Target, the antitoxin Xre/MbcA/ParS-like toxin-binding domain-containing protein from Paraburkholderia: MNDATIQTLVAVALTAQDGSGEQALRALADGCGLVAQVQTMVDESGNPAGFDASGWTCTWLMQSNPALGGQRPVGYLTTQDGRDRIANLLATAQSGAYG

Starting binder, a 118-residue nanobody numbered sequentially along its chain: EVKLVESGGGLVQPGGSLRLSCAASGFNFGFYNMGWYRQTPGKQRDLVADIIGIDKLNYGDSVKGRFTISRDNTKNTVYLQMNSLKPEDTAVYYCAARGVFHPDYDYWGQGTQVTVSS

The site was a largely hydrophobic helical surface bordered by loops. Binder Phe31 (CDR1) lay against target Trp56, Trp60, Leu90 and Ala93, while binder Phe101 (CDR3) nestled among target Val38, Met41, Val42, Trp56 and Ala93. Around them, binder Ile54, Val100 and Pro103 met target Thr59, Phe51 and Ser45, respectively, and framework Asn73 hydrogen-bonded to target Gln63. All structures and binding outcomes here are predictions, with no experimental measurements behind them.

In trial 1, making p.Gly30Asn in CDR1 and p.His102Asp in CDR3 sent predicted binding sharply down from the starting design. Gly30 had grazed target Trp56, and His102 had lain near target Ser45, Ala93 and Gly96. The variant could not be placed reliably on the target, and neither mutation could be blamed individually. The starting design remained the current lead.

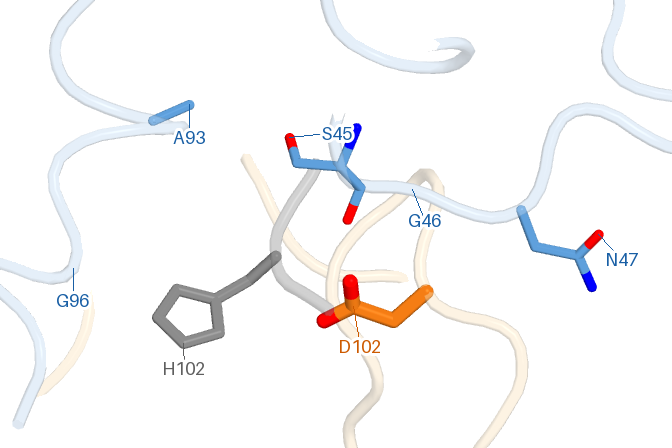
The p.His102Asp mutation laid onto the earlier pose near target Ser45, Ala93 and Gly96, with the old side chain gray, the new one orange and target residues blue. Dashes in these pictures mark polar contacts in a single prediction; only those that persist from model to model count as bonds in the text.

In trial 2, the predicted outcome for p.Gly30Asn with p.Ile54Phe in CDR2 was a gain over the current lead. Phe54 kept isoleucine's contacts with target Trp56 and Thr59 and exchanged Gly55 for Trp60, while Asn30 brushed target Trp56, Trp60, Gln63 and Ser64. Binder Lys56 gained a hydrogen bond to the target Gly50 backbone, and Phe31 lost target Leu90. An aromatic ring plausibly suited the two tryptophans, although its effect was not isolated. Both mutations were carried forward.

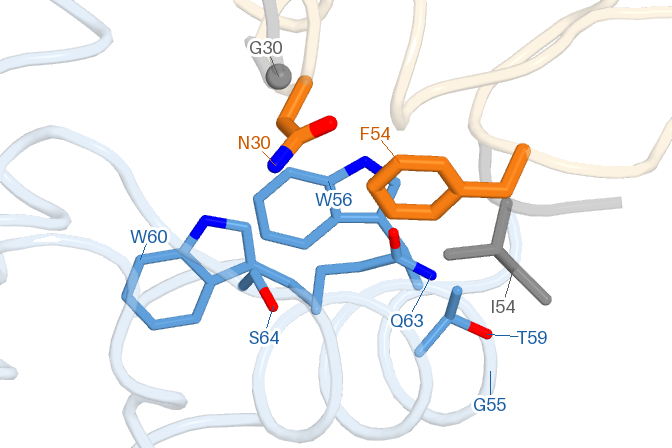
The p.Ile54Phe and p.Gly30Asn mutations beside target Trp56, Thr59, Trp60 and Gln63.

In trial 3, the p.Phe31Arg variant looked like a far worse binder than the current lead in the prediction. The ring had rested on target Trp56, Trp60 and Ala93, and with arginine no dependable binding arrangement emerged. Burying a charge in this nonpolar patch was probably costly.

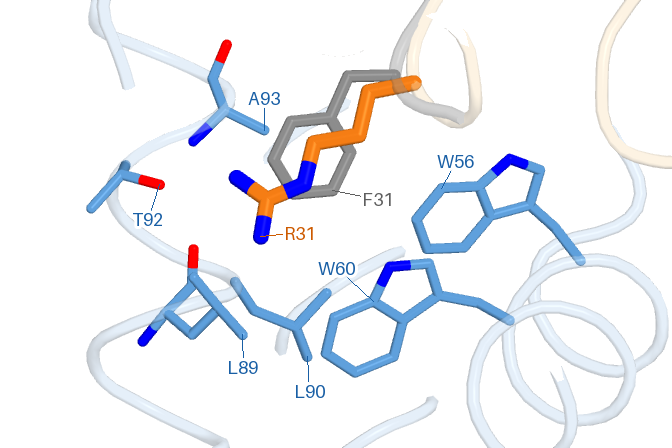
The p.Phe31Arg mutation laid onto the earlier pose, with target Trp56, Trp60, Leu90 and Ala93.

For p.Phe101Met, in trial 4, the computed binding call was greatly weakened relative to the current lead. Phe101 had filled the hollow lined by target Val38, Met41, Val42, Trp56 and Ala93, with its backbone bonded to target Ser45 and Gly46. The variant had no credible placement. Since methionine is also hydrophobic, the ring's size and rigidity probably mattered.

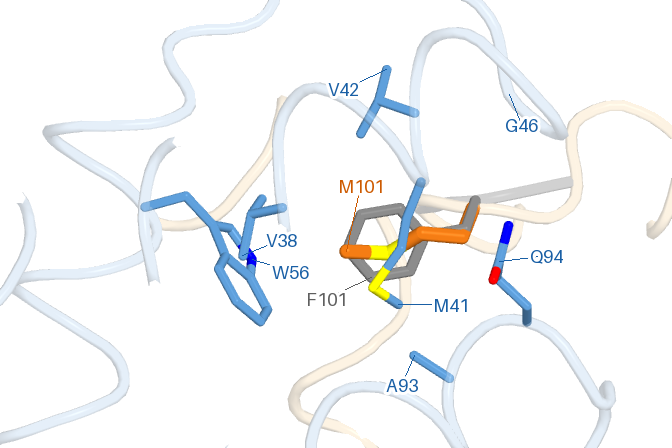
The p.Phe101Met mutation among target Val38, Met41, Val42 and Trp56.

The p.Gly99Leu variant of trial 5 was a weaker predicted binder than the current lead. This CDR3 glycine had no persistent target contact, whereas leucine reached target Ala93. The binder shifted and gained some hydrophobic contacts, but Phe101 and His102 lost their backbone hydrogen bonds to target Ser45, and Lys56 its bond to target Gly50. Glycine may have let the loop settle against Ser45.

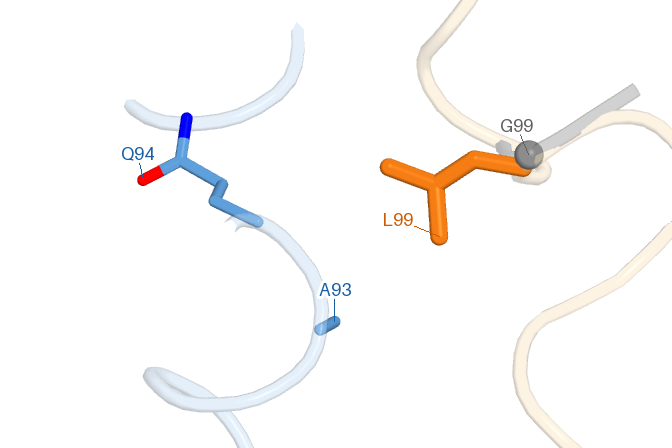
The p.Gly99Leu mutation beside target Ala93 and Gln94.

When p.Arg98Gln and p.Val100Phe were made in CDR3 in trial 6, predicted binding fell steeply. Arg98 had only skimmed target Asn47, while Val100 had leaned on target Phe51. No reliable complex was obtained, so crowding by the larger ring could not be separated from loss of the arginine.

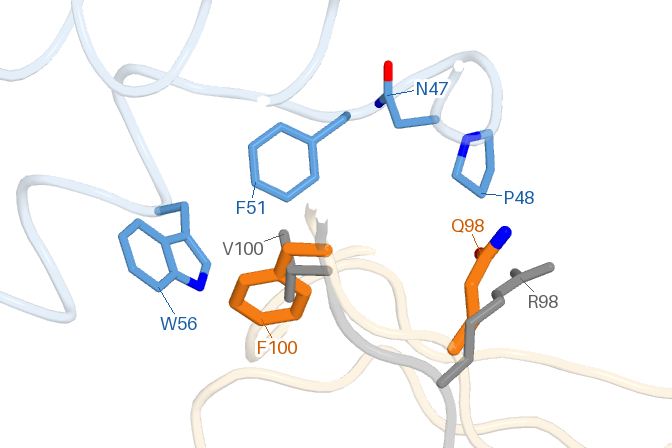
The p.Val100Phe and p.Arg98Gln mutations near target Asn47, Phe51 and Trp56.

In trial 7, the computed outcome for p.Gly53Lys in CDR2 was a large loss against the current lead. Glycine had lightly touched target Trp56, and lysine found no stable partner. The binder moved, Val100 traded target Phe51 for Trp56, and the bonds from Lys56 to target Gly50 and from His102 to target Ser45 disappeared. There may have been too little room for a long side chain.

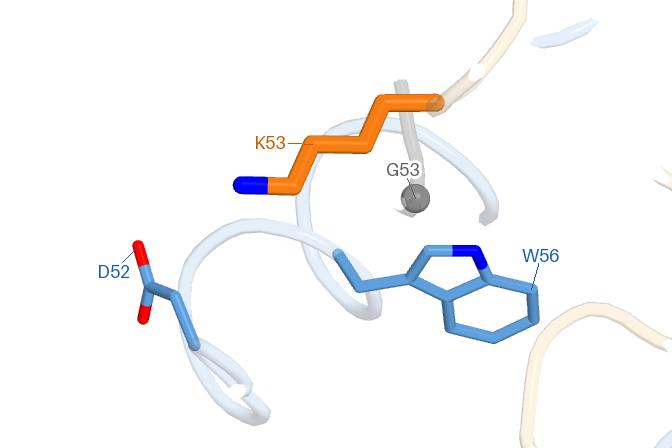
The p.Gly53Lys mutation near target Asp52 and Trp56.

In trial 8, the p.Lys56Thr variant looked like a better binder than the current lead when modelled. This CDR2 lysine had hydrogen-bonded to the backbone of target Gly50, which threonine scarcely reached. The contacts did not explain the gain, though a shorter side chain may cost less to immobilize. The mutation was retained.

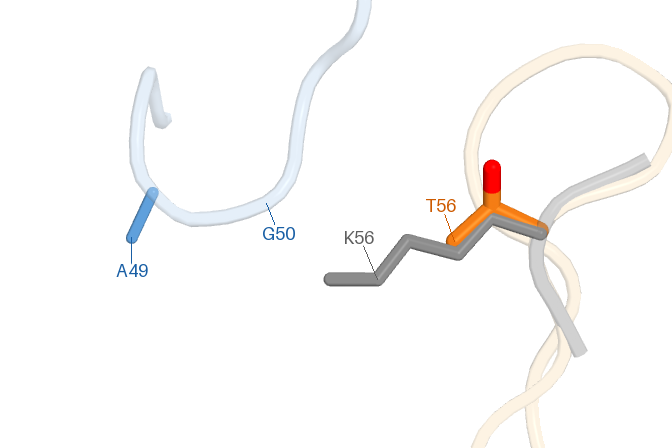
The p.Lys56Thr mutation beside target Ala49 and Gly50.

For p.Asp106Glu with p.Tyr107Glu, in trial 9, the predicted binding call was essentially unchanged. Of these CDR3 residues, only Tyr107 had grazed the target, at Ala97, and neither glutamate made lasting contact. Binder Pro103 picked up target Gly46. Both positions appeared peripheral, and the mutations were not kept.

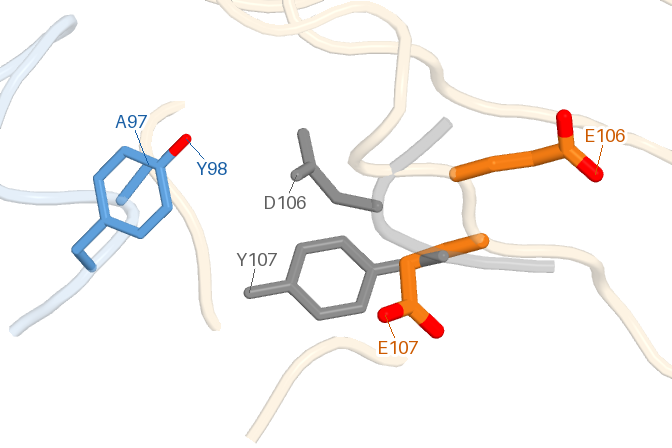
The p.Tyr107Glu and p.Asp106Glu mutations with target Ala97 and Tyr98.

The trial 10 variant, with p.Tyr32Leu in CDR1 and p.Ile52Leu in CDR2, was a much weaker predicted binder than the current lead. Tyr32 had brushed target Ala97 and Ile52 had rested on target Phe51, but neither leucine engaged. The binder repositioned, gaining CDR1 contacts with target Leu89, Leu90 and Thr92 while Phe54 left target Trp56, Thr59 and Trp60. Either original residue might have helped orient the loops.

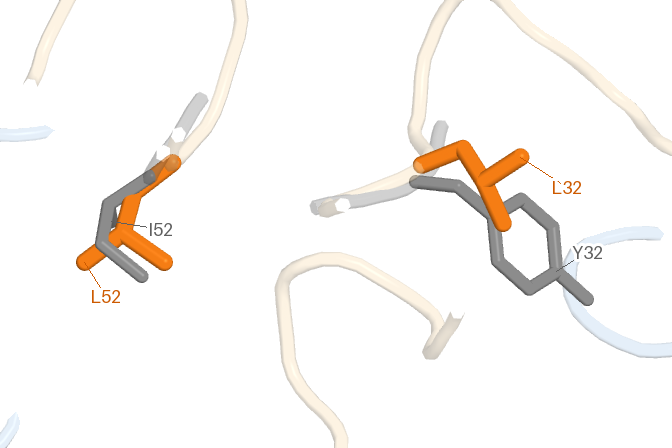
The p.Ile52Leu and p.Tyr32Leu mutations, with the old binder laid onto the new pose and no target residue close enough to draw.

Making p.Ile52Tyr and p.Tyr107Trp in trial 11 lowered predicted binding. Position 52 exchanged its contact with target Phe51 for a hydrogen bond to target Asn47, while Trp107, like tyrosine, only skimmed target Ala97. The polar bond may have been a poor substitute for nonpolar contact, but the mutations were not tested separately.

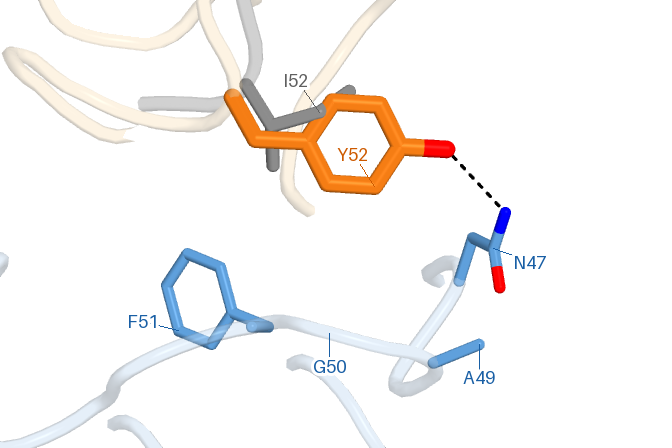
The p.Ile52Tyr mutation near target Asn47 and Phe51.

In trial 12, the predicted outcome for p.Asn30Leu was a gain over the current lead. Asparagine had made only glancing contacts, whereas leucine settled against target Trp60 and Gln63, and neighbouring Phe31 regained target Leu90. Leucine probably extended the hydrophobic cover over the tryptophan. This variant became the current lead.

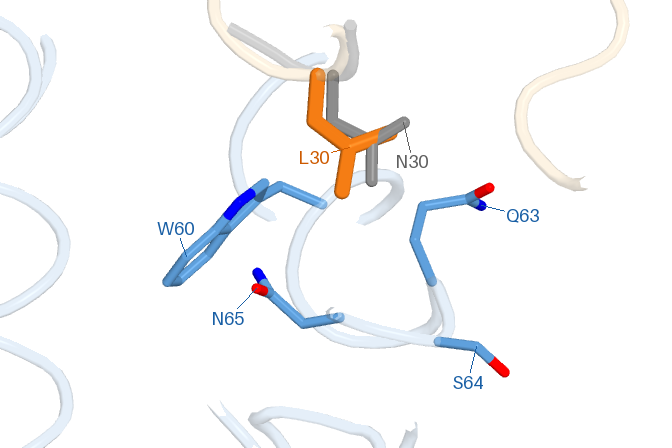
The p.Asn30Leu mutation beside target Trp60, Gln63 and Ser64.

In trial 13, the modelled p.His102Tyr variant looked like a worse binder than the current lead. Tyrosine preserved histidine's backbone bond to target Ser45 and contact with Gln94, adding target Ser95, Gly96 and a backbone bond to Asn47. Other binder residues gained contacts with target Asn47 and Phe51, but Pro103 lost target Ser45. The broader footprint did not account for the decline, though the Pro103 loss may have contributed.

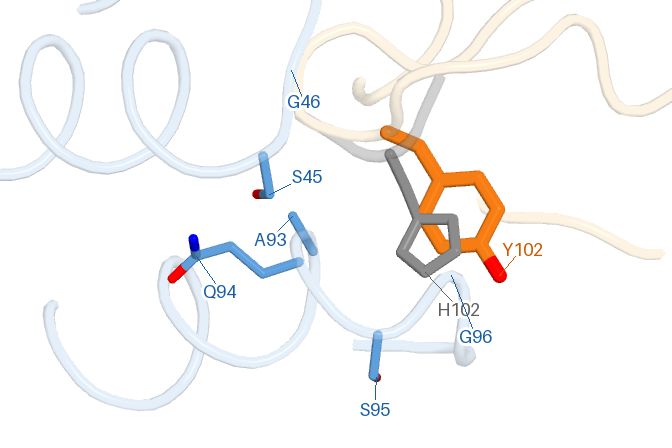
The p.His102Tyr mutation with target Ser45, Gln94, Ser95 and Gly96.

For p.Tyr32Val, in trial 14, the computed binding call was weakened. In the current lead, Tyr32 lay against target Ala97. Valine made no sustained contact, and Phe31 lost target Leu90, although Ile52 gained target Phe51. Like leucine earlier, valine was probably too short to replace the ring.

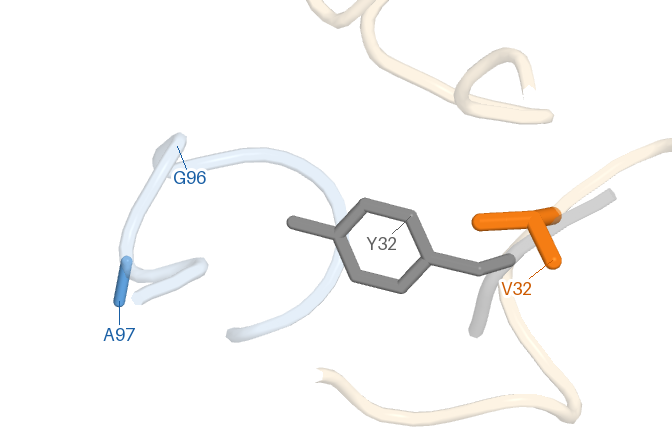
The p.Tyr32Val mutation near target Gly96 and Ala97.

The trial 15 variant, combining p.Leu30Asn and p.His102Asp, was a far weaker predicted binder than the current lead. Asn30 hydrogen-bonded to target Gln63 but gave up leucine's fit against Trp60. Asp102 lost the backbone bond to target Ser45 and the contact with Gln94. The drop exceeded what simply undoing trial 12 would suggest, implying that aspartate was itself harmful, consistent with trial 1.

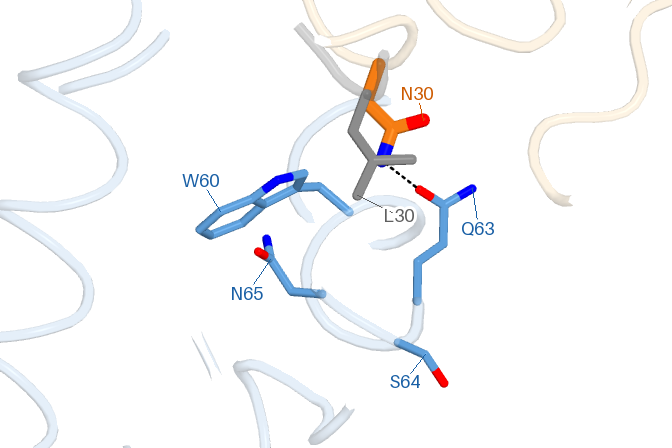
The p.Leu30Asn mutation beside target Trp60 and Gln63.

When p.His102Gln was made in trial 16, predicted binding went down. Glutamine hydrogen-bonded to the target Gln94 backbone, replacing histidine's close fit against that residue and its backbone bond to target Ser45. Leu30 gained target Asn65, but Pro103 again lost target Ser45. Histidine may have held this stretch of CDR3 in place better than any replacement tried.

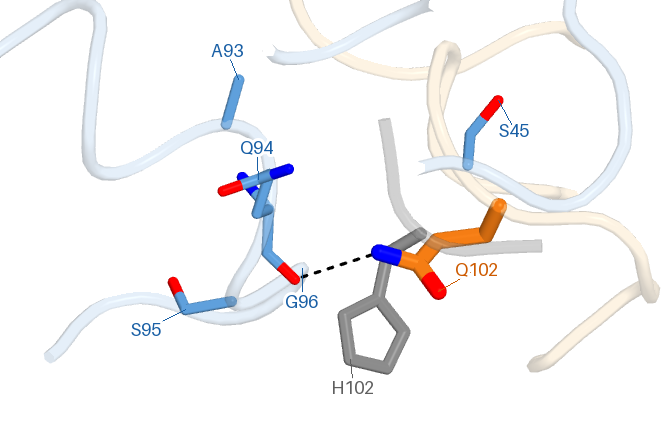
The p.His102Gln mutation with target Ser45, Ala93 and Gln94.

The best design overall came from trial 12. It differed from the start by p.Gly30Leu, p.Ile54Phe and p.Lys56Thr and was predicted to bind far better, with a confidently modelled interface.

Its sequence: EVKLVESGGGLVQPGGSLRLSCAASGFNFLFYNMGWYRQTPGKQRDLVADIIGFDTLNYGDSVKGRFTISRDNTKNTVYLQMNSLKPEDTAVYYCAARGVFHPDYDYWGQGTQVTVSS

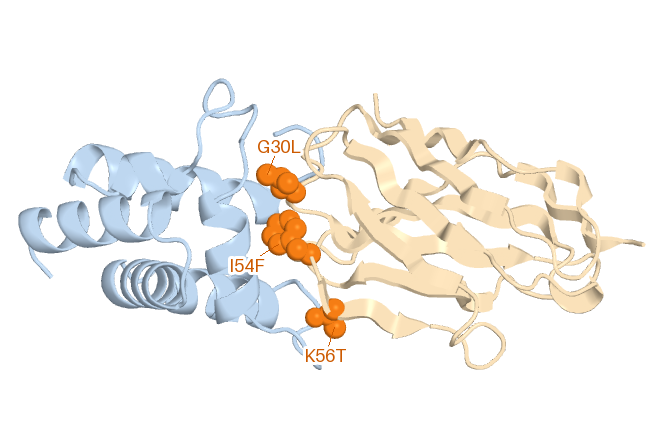
The whole final complex, with the target pale blue, the binder pale orange and side chains that differ from the start as orange spheres.

For this target, the predictions favored phenylalanine at binder positions 31 and 101, one against target Trp56, Trp60, Leu90 and Ala93 and the other in the hollow at Val38, Met41 and Val42. Around this core, they favored hydrophobic Leu30 and Phe54 over target Trp60, Tyr32 reaching target Ala97, and His102 and Pro103 along target Ser45. The best design also kept compact Val100 on target Phe51 and polar Asn73 on target Gln63, and threonine was preferred to lysine at binder position 56. The predictions argued against arginine at 31, methionine at 101, aspartate, glutamine or tyrosine at 102, and bulky replacements for binder Gly53 or Gly99. Added contacts did not improve predicted binding when the CDR3 fit against target Ser45 was disturbed.